The target is the modulator of Rho-dependent transcription termination from Pseudomonadota.

Target sequence: MTENAISCEQHDFVEVACMYRYRLRLVLKNRLIIEGIAIDIVNSPEKQECLVIDNDSRVQIELTQLVSMEVLTPNAKFREVIFE

Starting minibinder sequence: NPIPKFVRLPVPELKKKQIDEVLREIRKKAKDVEKRFGVKVKVYFDPKNNEVILDINEPDELLRKIYKSPEFYALKRAYYRIVRKIVKRNAAQ

Modelled complex:
């Protein structure tokens, strides 16, 4: 079973993005690209941690589906996280 | 390898009262680490760097175990959850 956790360091970067409400560009394992504001981390009913992105509507993305996360907000504390 | 004695957690711009709330809640959760490892976890705010500090004055070998423990990861997760809650509350005003 692919465990549903990214590394603790990777998770910390997601937490920081939500804390500062960074605008992100996300690349997913299914090759979709999603942009939006990071606003929260929630658990799905299947106990999978999800990043909540605000992009005209709220979208939940399982953390284990992330390939990369680029910070579009200027002067951010980091620029990019690679998950794979 | 040197192991950091201080863990530094970034703080967004919060009012003093909100920082006090964060410190209070994190100190409660830090007790899980203290109980598991028999250590003291000092929690304080560094206004110069605008950071919350987790300070555990122990030898590197024990710190290495603590920093990889489920209890310590839960402490960091609790920190971020509390800060997110406050940020969401501020944004709703």
């Amino acid at each position: 079973m692919t465990e549903n956790a990214i590394s603790c360091e990777q998770h910390d970067f997601v937490e920081v993005a939500c804390m500062y409400r960074y605008r992100l560009r996300l690349v997913l394992k299914n090759r979709l690209i999603i942009e939006g504001i990071a606003i929260d981390i929630v658990n799905s009913p299947e106990k999978q941690e999800c990043l909540v992105i605000d992009n005209d509507s709220r979208v939940q993305i399982e953390l284990t589906q992330l390939v990369s996360m680029e910070v579009l907000t200027p002067n951010a504390k980091f620029r990019e996280v690679i998950f794979e | 390898n040197p192991i950091p004695k201080f863990v530094r957690l970034p703080v967004p711009e919060l009012k003093k009262k909100q920082i006090d709330e964060v410190l209070r809640e994190i100190r409660k959760k830090a007790k899980d680490v203290e109980k598991r490892f028999g250590v003291k976890v000092k929690v304080y705010f560094d206004p110069k760097n605008n950071e919350v500090i987790l300070d555990i004055n122990e030898p590197d070998e024990l710190l290495r175990k603590i920093y990889k423990s489920p209890e310590f990861y839960a402490l960091k997760r609790a920190y971020y959850r509390i800060v997110r809650k406050i940020v969401k509350r501020n944004a709703a005003q």

All structures and effects on binding described here are computational predictions rather than measurements.

## Variant 1

The combination p.Val11Thr + p.Arg77Pro + p.Tyr80Leu probably impairs binding severely. In the starting binder, Val11 grazes target Tyr20, while on helix 3 Arg77 rests against target His11 and Tyr80 against target Glu15 and Met19. The variant yields no reliable complex. Proline may distort the helix and leucine may cover less surface, but their effects cannot be separated.

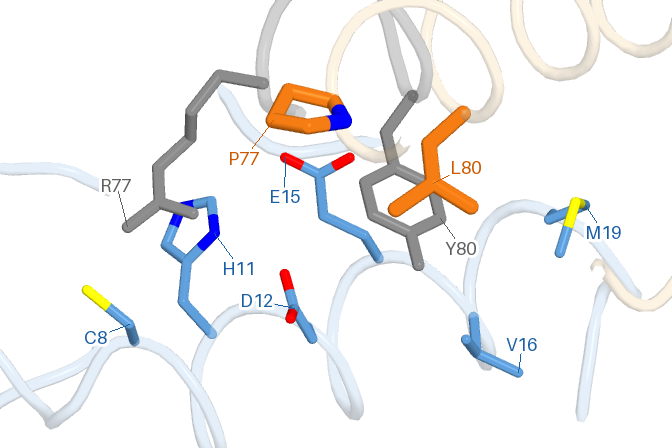
Mutations p.Arg77Pro + p.Tyr80Leu near target His11, Glu15 and Met19, with old side chains in gray, new ones in orange and target residues in blue. Each close-up shows one of several predicted models, with close polar atoms joined by dashes; the description keeps to bonds found in a majority of the models.

## Variant 2

Mutation p.Ala91Leu gives a predicted gain in affinity and becomes the baseline. Near the end of helix 3, alanine scarcely reaches target Arg21, whereas the longer leucine lies against it, plausibly along the aliphatic part of its side chain.

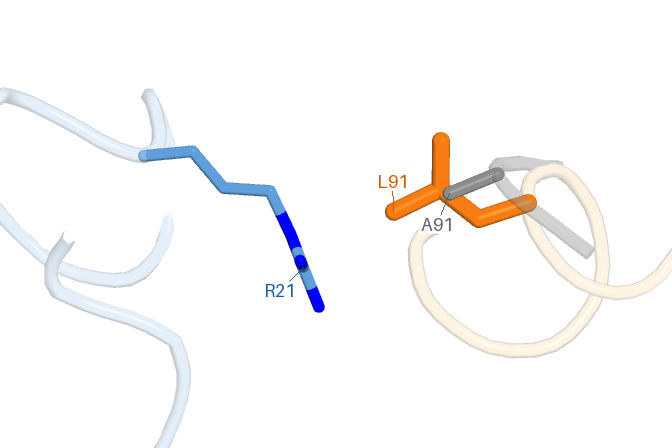
Mutation p.Ala91Leu beside target Arg21.

## Variant 3

After p.Tyr80Leu + p.Lys88His, modelled binding deteriorates sharply, and the binder cannot be placed reliably. Baseline Tyr80 covers target Glu15, Val16 and Met19, and Lys88 forms a salt bridge with target Asp40. Losing the ring and replacing lysine with a shorter, mostly neutral residue may weaken two anchors on helix 3.

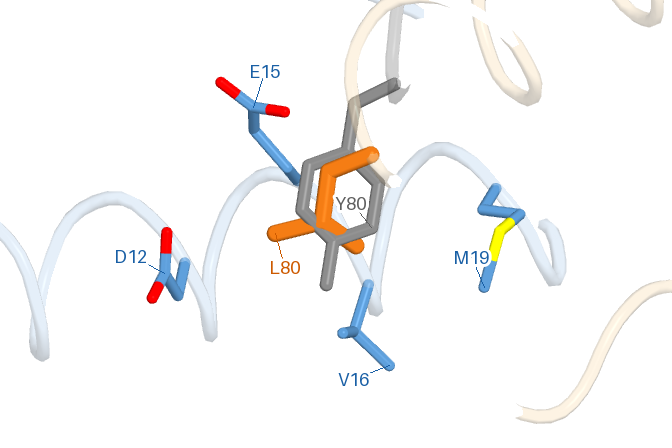
Mutation p.Tyr80Leu with target Glu15, Val16 and Met19.

## Variant 4

The pair p.Pro10Tyr + p.Arg77Lys probably weakens binding greatly, and no dependable complex emerges. Baseline Pro10, in strand 1, sits against target Met19 and Tyr20, while Arg77 touches target His11 and pairs with target Glu15 and Glu49. Tyrosine may be too bulky, or lysine may fail to reproduce arginine's geometry.

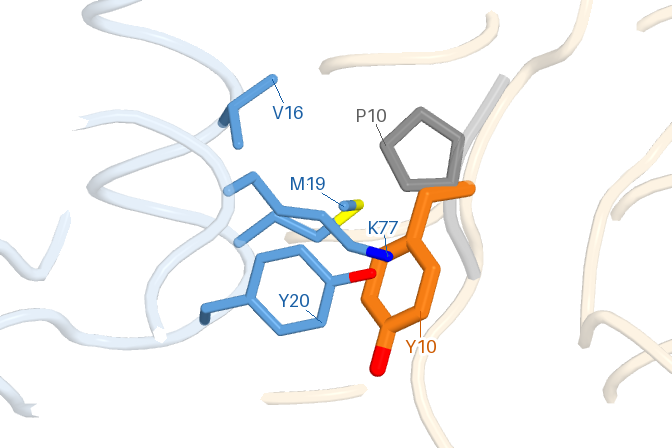
Mutation p.Pro10Tyr, superposed on the baseline pose, near target Met19 and Tyr20.

## Variant 5

Mutation p.Val22Ile leaves predicted affinity about level and is not retained. This conservative change lies in helix 1, where neither residue makes lasting contact with the target.

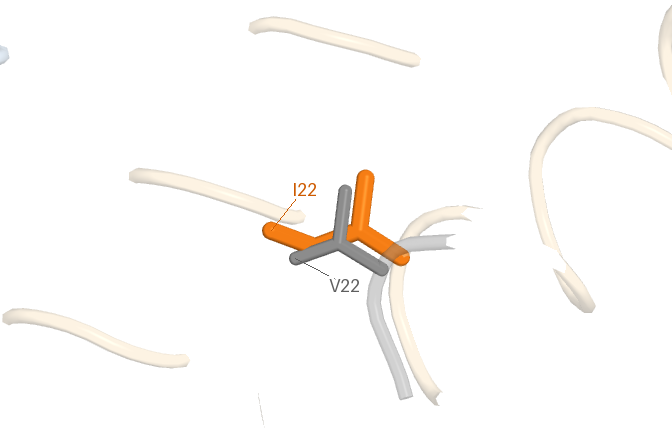
Mutation p.Val22Ile, with no target residue close enough to show.

## Variant 6

Following p.Val11Ile + p.Arg77His, computed binding remains comparable, and the baseline stands. In its loop, binder Ile11 only brushes target Met19 and Tyr20. Binder His77 preserves the contact with target His11 but gives up the salt bridges to target Glu15 and Glu49, suggesting that these are dispensable here.

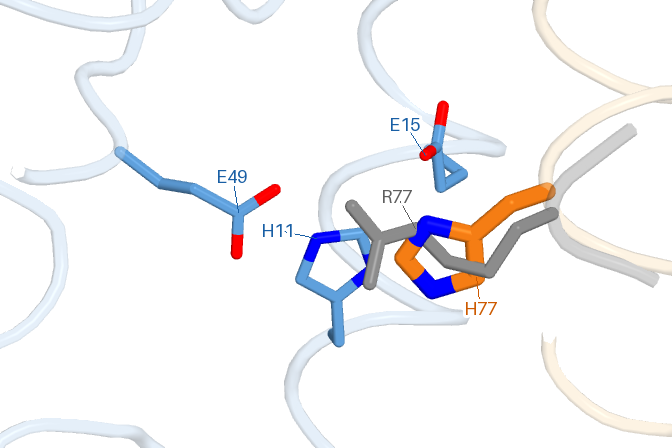
Mutation p.Arg77His with target His11, Glu15 and Glu49.

## Variant 7

Together, p.Arg84Lys + p.Lys88Arg + p.Leu91Phe probably impair binding. The helix 3 contacts persist: Lys84 bridges target Glu15 and Asp40, Arg88 pairs with target Asp40, and Phe91 meets target Arg21. However, binder Arg88 also brings its positive charge close to that arginine. Repulsion is one possible cause, as is a poorer fit of either other residue.

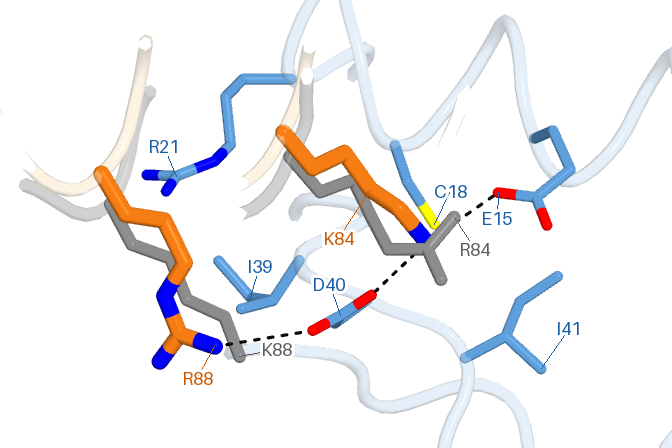
Mutations p.Arg84Lys + p.Lys88Arg near target Glu15, Arg21 and Asp40.

## Variant 8

The pair p.Arg77Met + p.Leu91Phe brings a predicted loss of affinity. Binder Met77 keeps contact with target His11 without arginine's salt bridges, and Phe91 stays against target Arg21. Elsewhere, binder Arg84 and Val87 gain contacts with target Cys18 and Arg21, respectively, while binder Pro10 and Tyr80 lose those with target Met19 and Val16. Since variant 6 tolerates losing the same bridges, suspicion falls on this shifted packing or on Phe91, shared with variant 7.

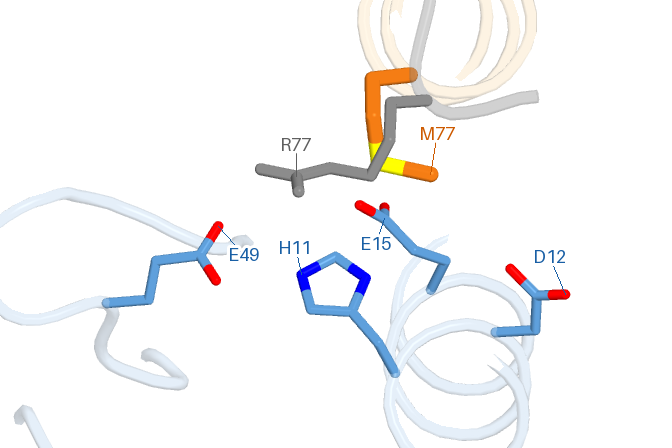
Mutation p.Arg77Met with target His11, Glu15 and Glu49.

## Variant 9

With p.Arg77Lys + p.Val83Trp, modelled binding deteriorates greatly, leaving no credible binding mode. Baseline Val83, on helix 3, rests against target Met19, where tryptophan may not fit. Lysine could also disturb the contacts of binder position 77 with target His11, Glu15 and Glu49.

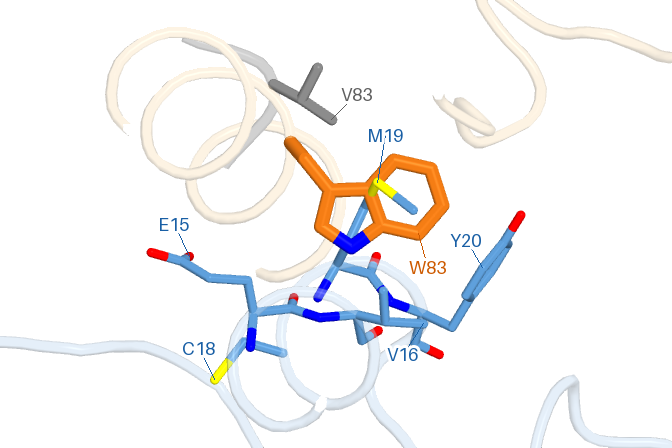
Mutation p.Val83Trp, superposed on the baseline pose, near target Cys18, Met19 and Tyr20.

## Variant 10

The combination p.Pro10Val + p.Tyr80Lys + p.Lys88Arg probably impairs binding severely, and the binder's placement becomes uncertain. All three original residues touch the target, with Pro10 and Tyr80 sharing target Met19 and Lys88 bridging target Asp40. Exchanging an aromatic ring for a flexible, charged chain beside that methionine plausibly contributes.

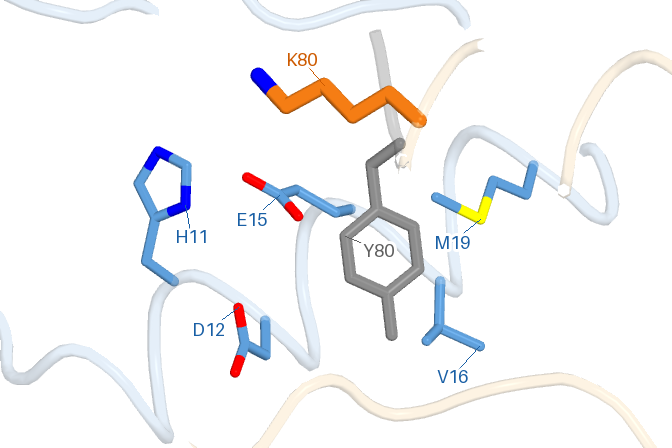
Mutation p.Tyr80Lys with target Glu15, Val16 and Met19.

## Variant 11

The pair p.Phe45His + p.Tyr73Glu yields a predicted affinity gain, and both mutations enter the baseline. Binder position 45, in strand 2, has no persistent target contact before or after. On helix 3, Glu73 retains tyrosine's contact with target Cys8 but lies near the similarly charged target Asp12. These contacts do not explain the gain.

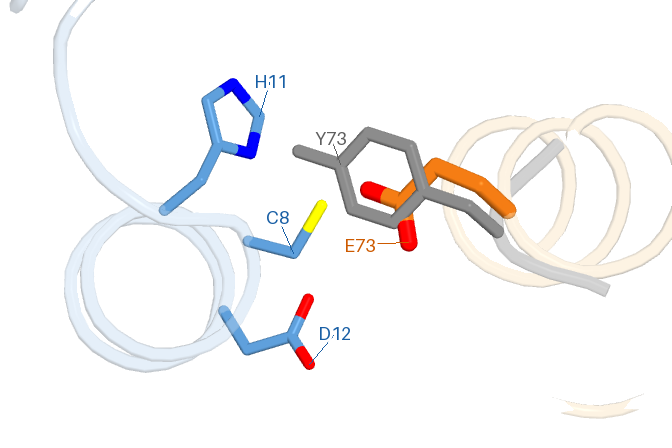
Mutation p.Tyr73Glu with target Cys8, His11 and Asp12.

## Variant 12

After p.Asn50Gln, computed binding remains comparable, and the mutation is not kept. Neither amide at this strand 3 position engages the target consistently.

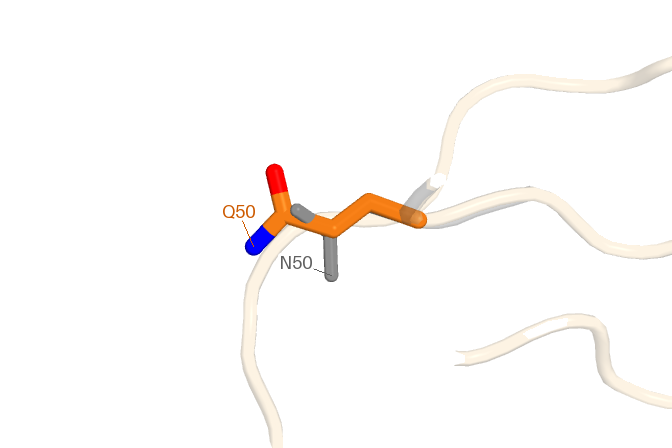
Mutation p.Asn50Gln, with no target residue near enough to draw.

## Variant 13

Mutation p.Arg84Tyr probably weakens binding drastically, with no reliable complex obtained. Baseline Arg84 forms salt bridges with target Glu15 and Asp40 and lies against the latter. Neutral tyrosine can replace neither bridge, so this single mutation suggests that the acidic pair needs a positive partner.

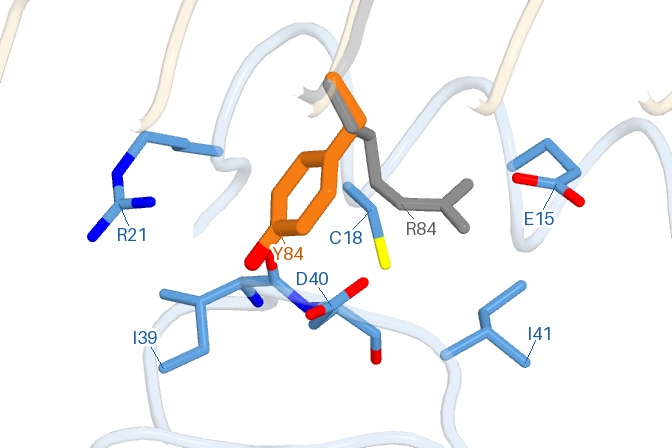
Mutation p.Arg84Tyr, superposed on the baseline pose, near target Glu15 and Asp40.

## Variant 14

The combination p.Phe6Glu + p.Val22Ile + p.Glu73Arg produces a predicted gain in affinity and becomes the baseline. Binder positions 6, in strand 1, and 22 remain without stable target contacts. Binder Arg73 still touches target Cys8 and removes the like-charge pairing with target Asp12. That relief may help, but the mutation is not tested alone, and the gain in variant 11 cautions against a simple charge rule.

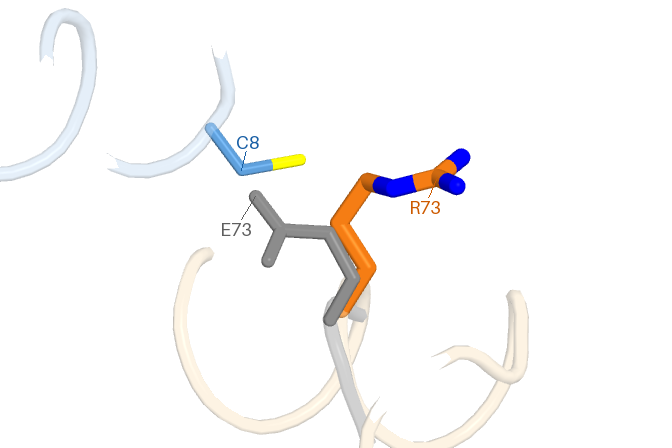
Mutation p.Glu73Arg beside target Cys8.

## Variant 15

Following p.Tyr80Arg, modelled binding deteriorates sharply, and no convincing arrangement remains. Baseline Tyr80 lies over target Glu15 and Met19. Although arginine could in principle pair with the glutamate, this site appears to need aromatic packing more than a complementary charge.

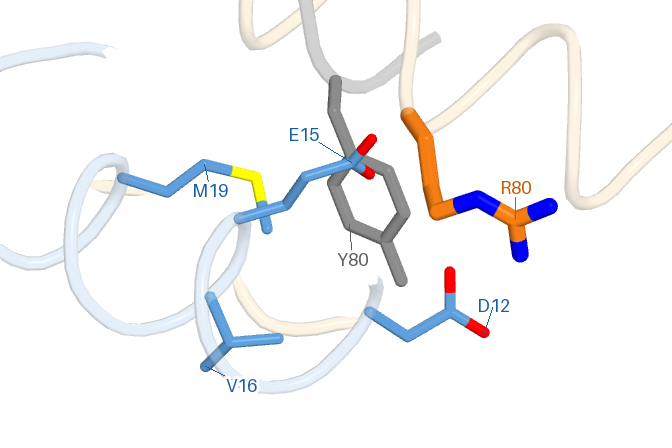
Mutation p.Tyr80Arg with target Asp12, Glu15, Val16 and Met19.

## Variant 16

The pair p.Pro10Leu + p.Pro12Asn probably impairs binding severely, giving no trustworthy complex. Baseline Pro10 contacts target Tyr20 and Lys77, and Pro12, in the adjoining loop, contacts target Met19 and Tyr20. The prolines may supply both compact nonpolar surfaces and a rigid backbone, which their replacements cannot match.

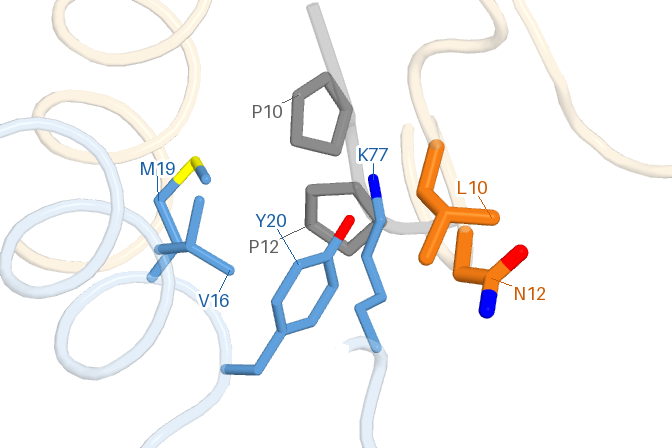
Mutations p.Pro10Leu + p.Pro12Asn near target Met19, Tyr20 and Lys77.

## Variant 17

Mutation p.Tyr80Phe leaves predicted affinity essentially unchanged and is not carried forward. Phenylalanine maintains the contacts with target Glu15 and Met19 and also reaches target Val16. The ring therefore seems to matter, while the hydroxyl adds little.

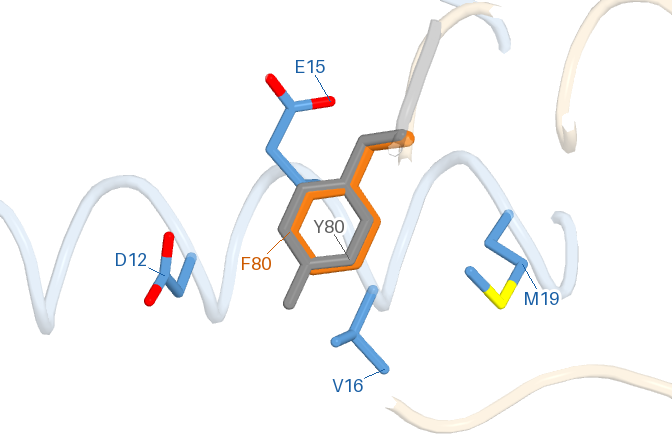
Mutation p.Tyr80Phe with target Glu15, Val16 and Met19.

## Variant 18

After p.Arg77Pro + p.Arg84Asp, computed binding deteriorates greatly, and the complex is no longer well defined. Proline removes the side chain that meets target His11 and Glu49 and may kink helix 3. Aspartate puts a negative charge where arginine bridges target Glu15 and Asp40. Either change might suffice.

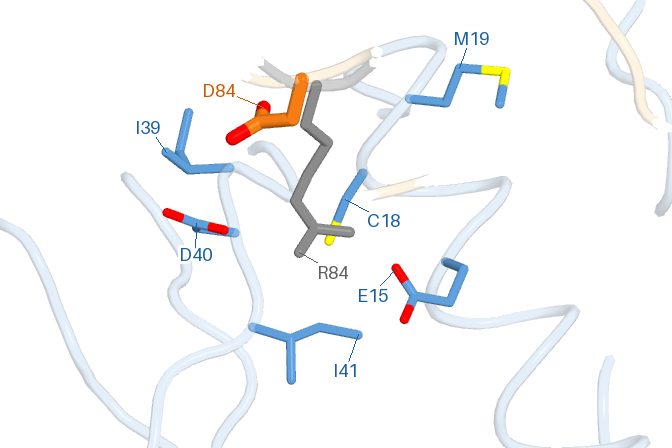
Mutation p.Arg84Asp, superposed on the baseline pose, near target Glu15 and Asp40.

## The resulting design and the target's preferences

The best design is variant 14, which is predicted to bind far better than the start and differs from it by p.Phe6Glu + p.Val22Ile + p.Phe45His + p.Tyr73Arg + p.Ala91Leu.

Final sequence: NPIPKEVRLPVPELKKKQIDEILREIRKKAKDVEKRFGVKVKVYHDPKNNEVILDINEPDELLRKIYKSPEFRALKRAYYRIVRKIVKRNLAQ

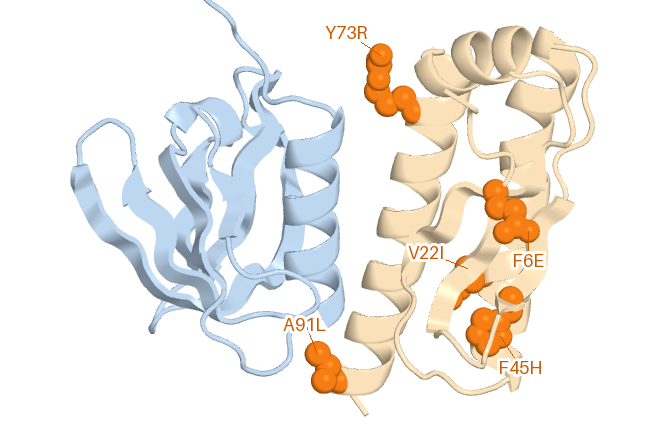
The final complex, with the target in pale blue, the binder in pale orange and side chains that differ from the start as orange spheres.

The predictions favor a binder whose helix 3 presents positive charges to the target's acidic residues: Arg84 to Glu15 and Asp40, Lys88 to Asp40, and Lys76, which is never varied, to Asp12. Around target Met19 and Tyr20, they favor tyrosine or phenylalanine at binder position 80 and, on evidence from combined mutations only, a compact Val83 and prolines at 10 and 12. Leucine at binder position 91 adds useful packing against target Arg21. Binder position 77 can meet target His11 with arginine or histidine, while position 73 touches target Cys8 with quite different side chains.

The changes most clearly disfavored by the predictions are arginine in place of the ring at binder position 80 and tyrosine in place of the charge at 84. Proline within helix 3, an acid at 84, leucine or lysine at 80, lysine at 77, and aromatic residues at 10, 83 or 91 also appear best avoided, although each occurs only alongside other mutations.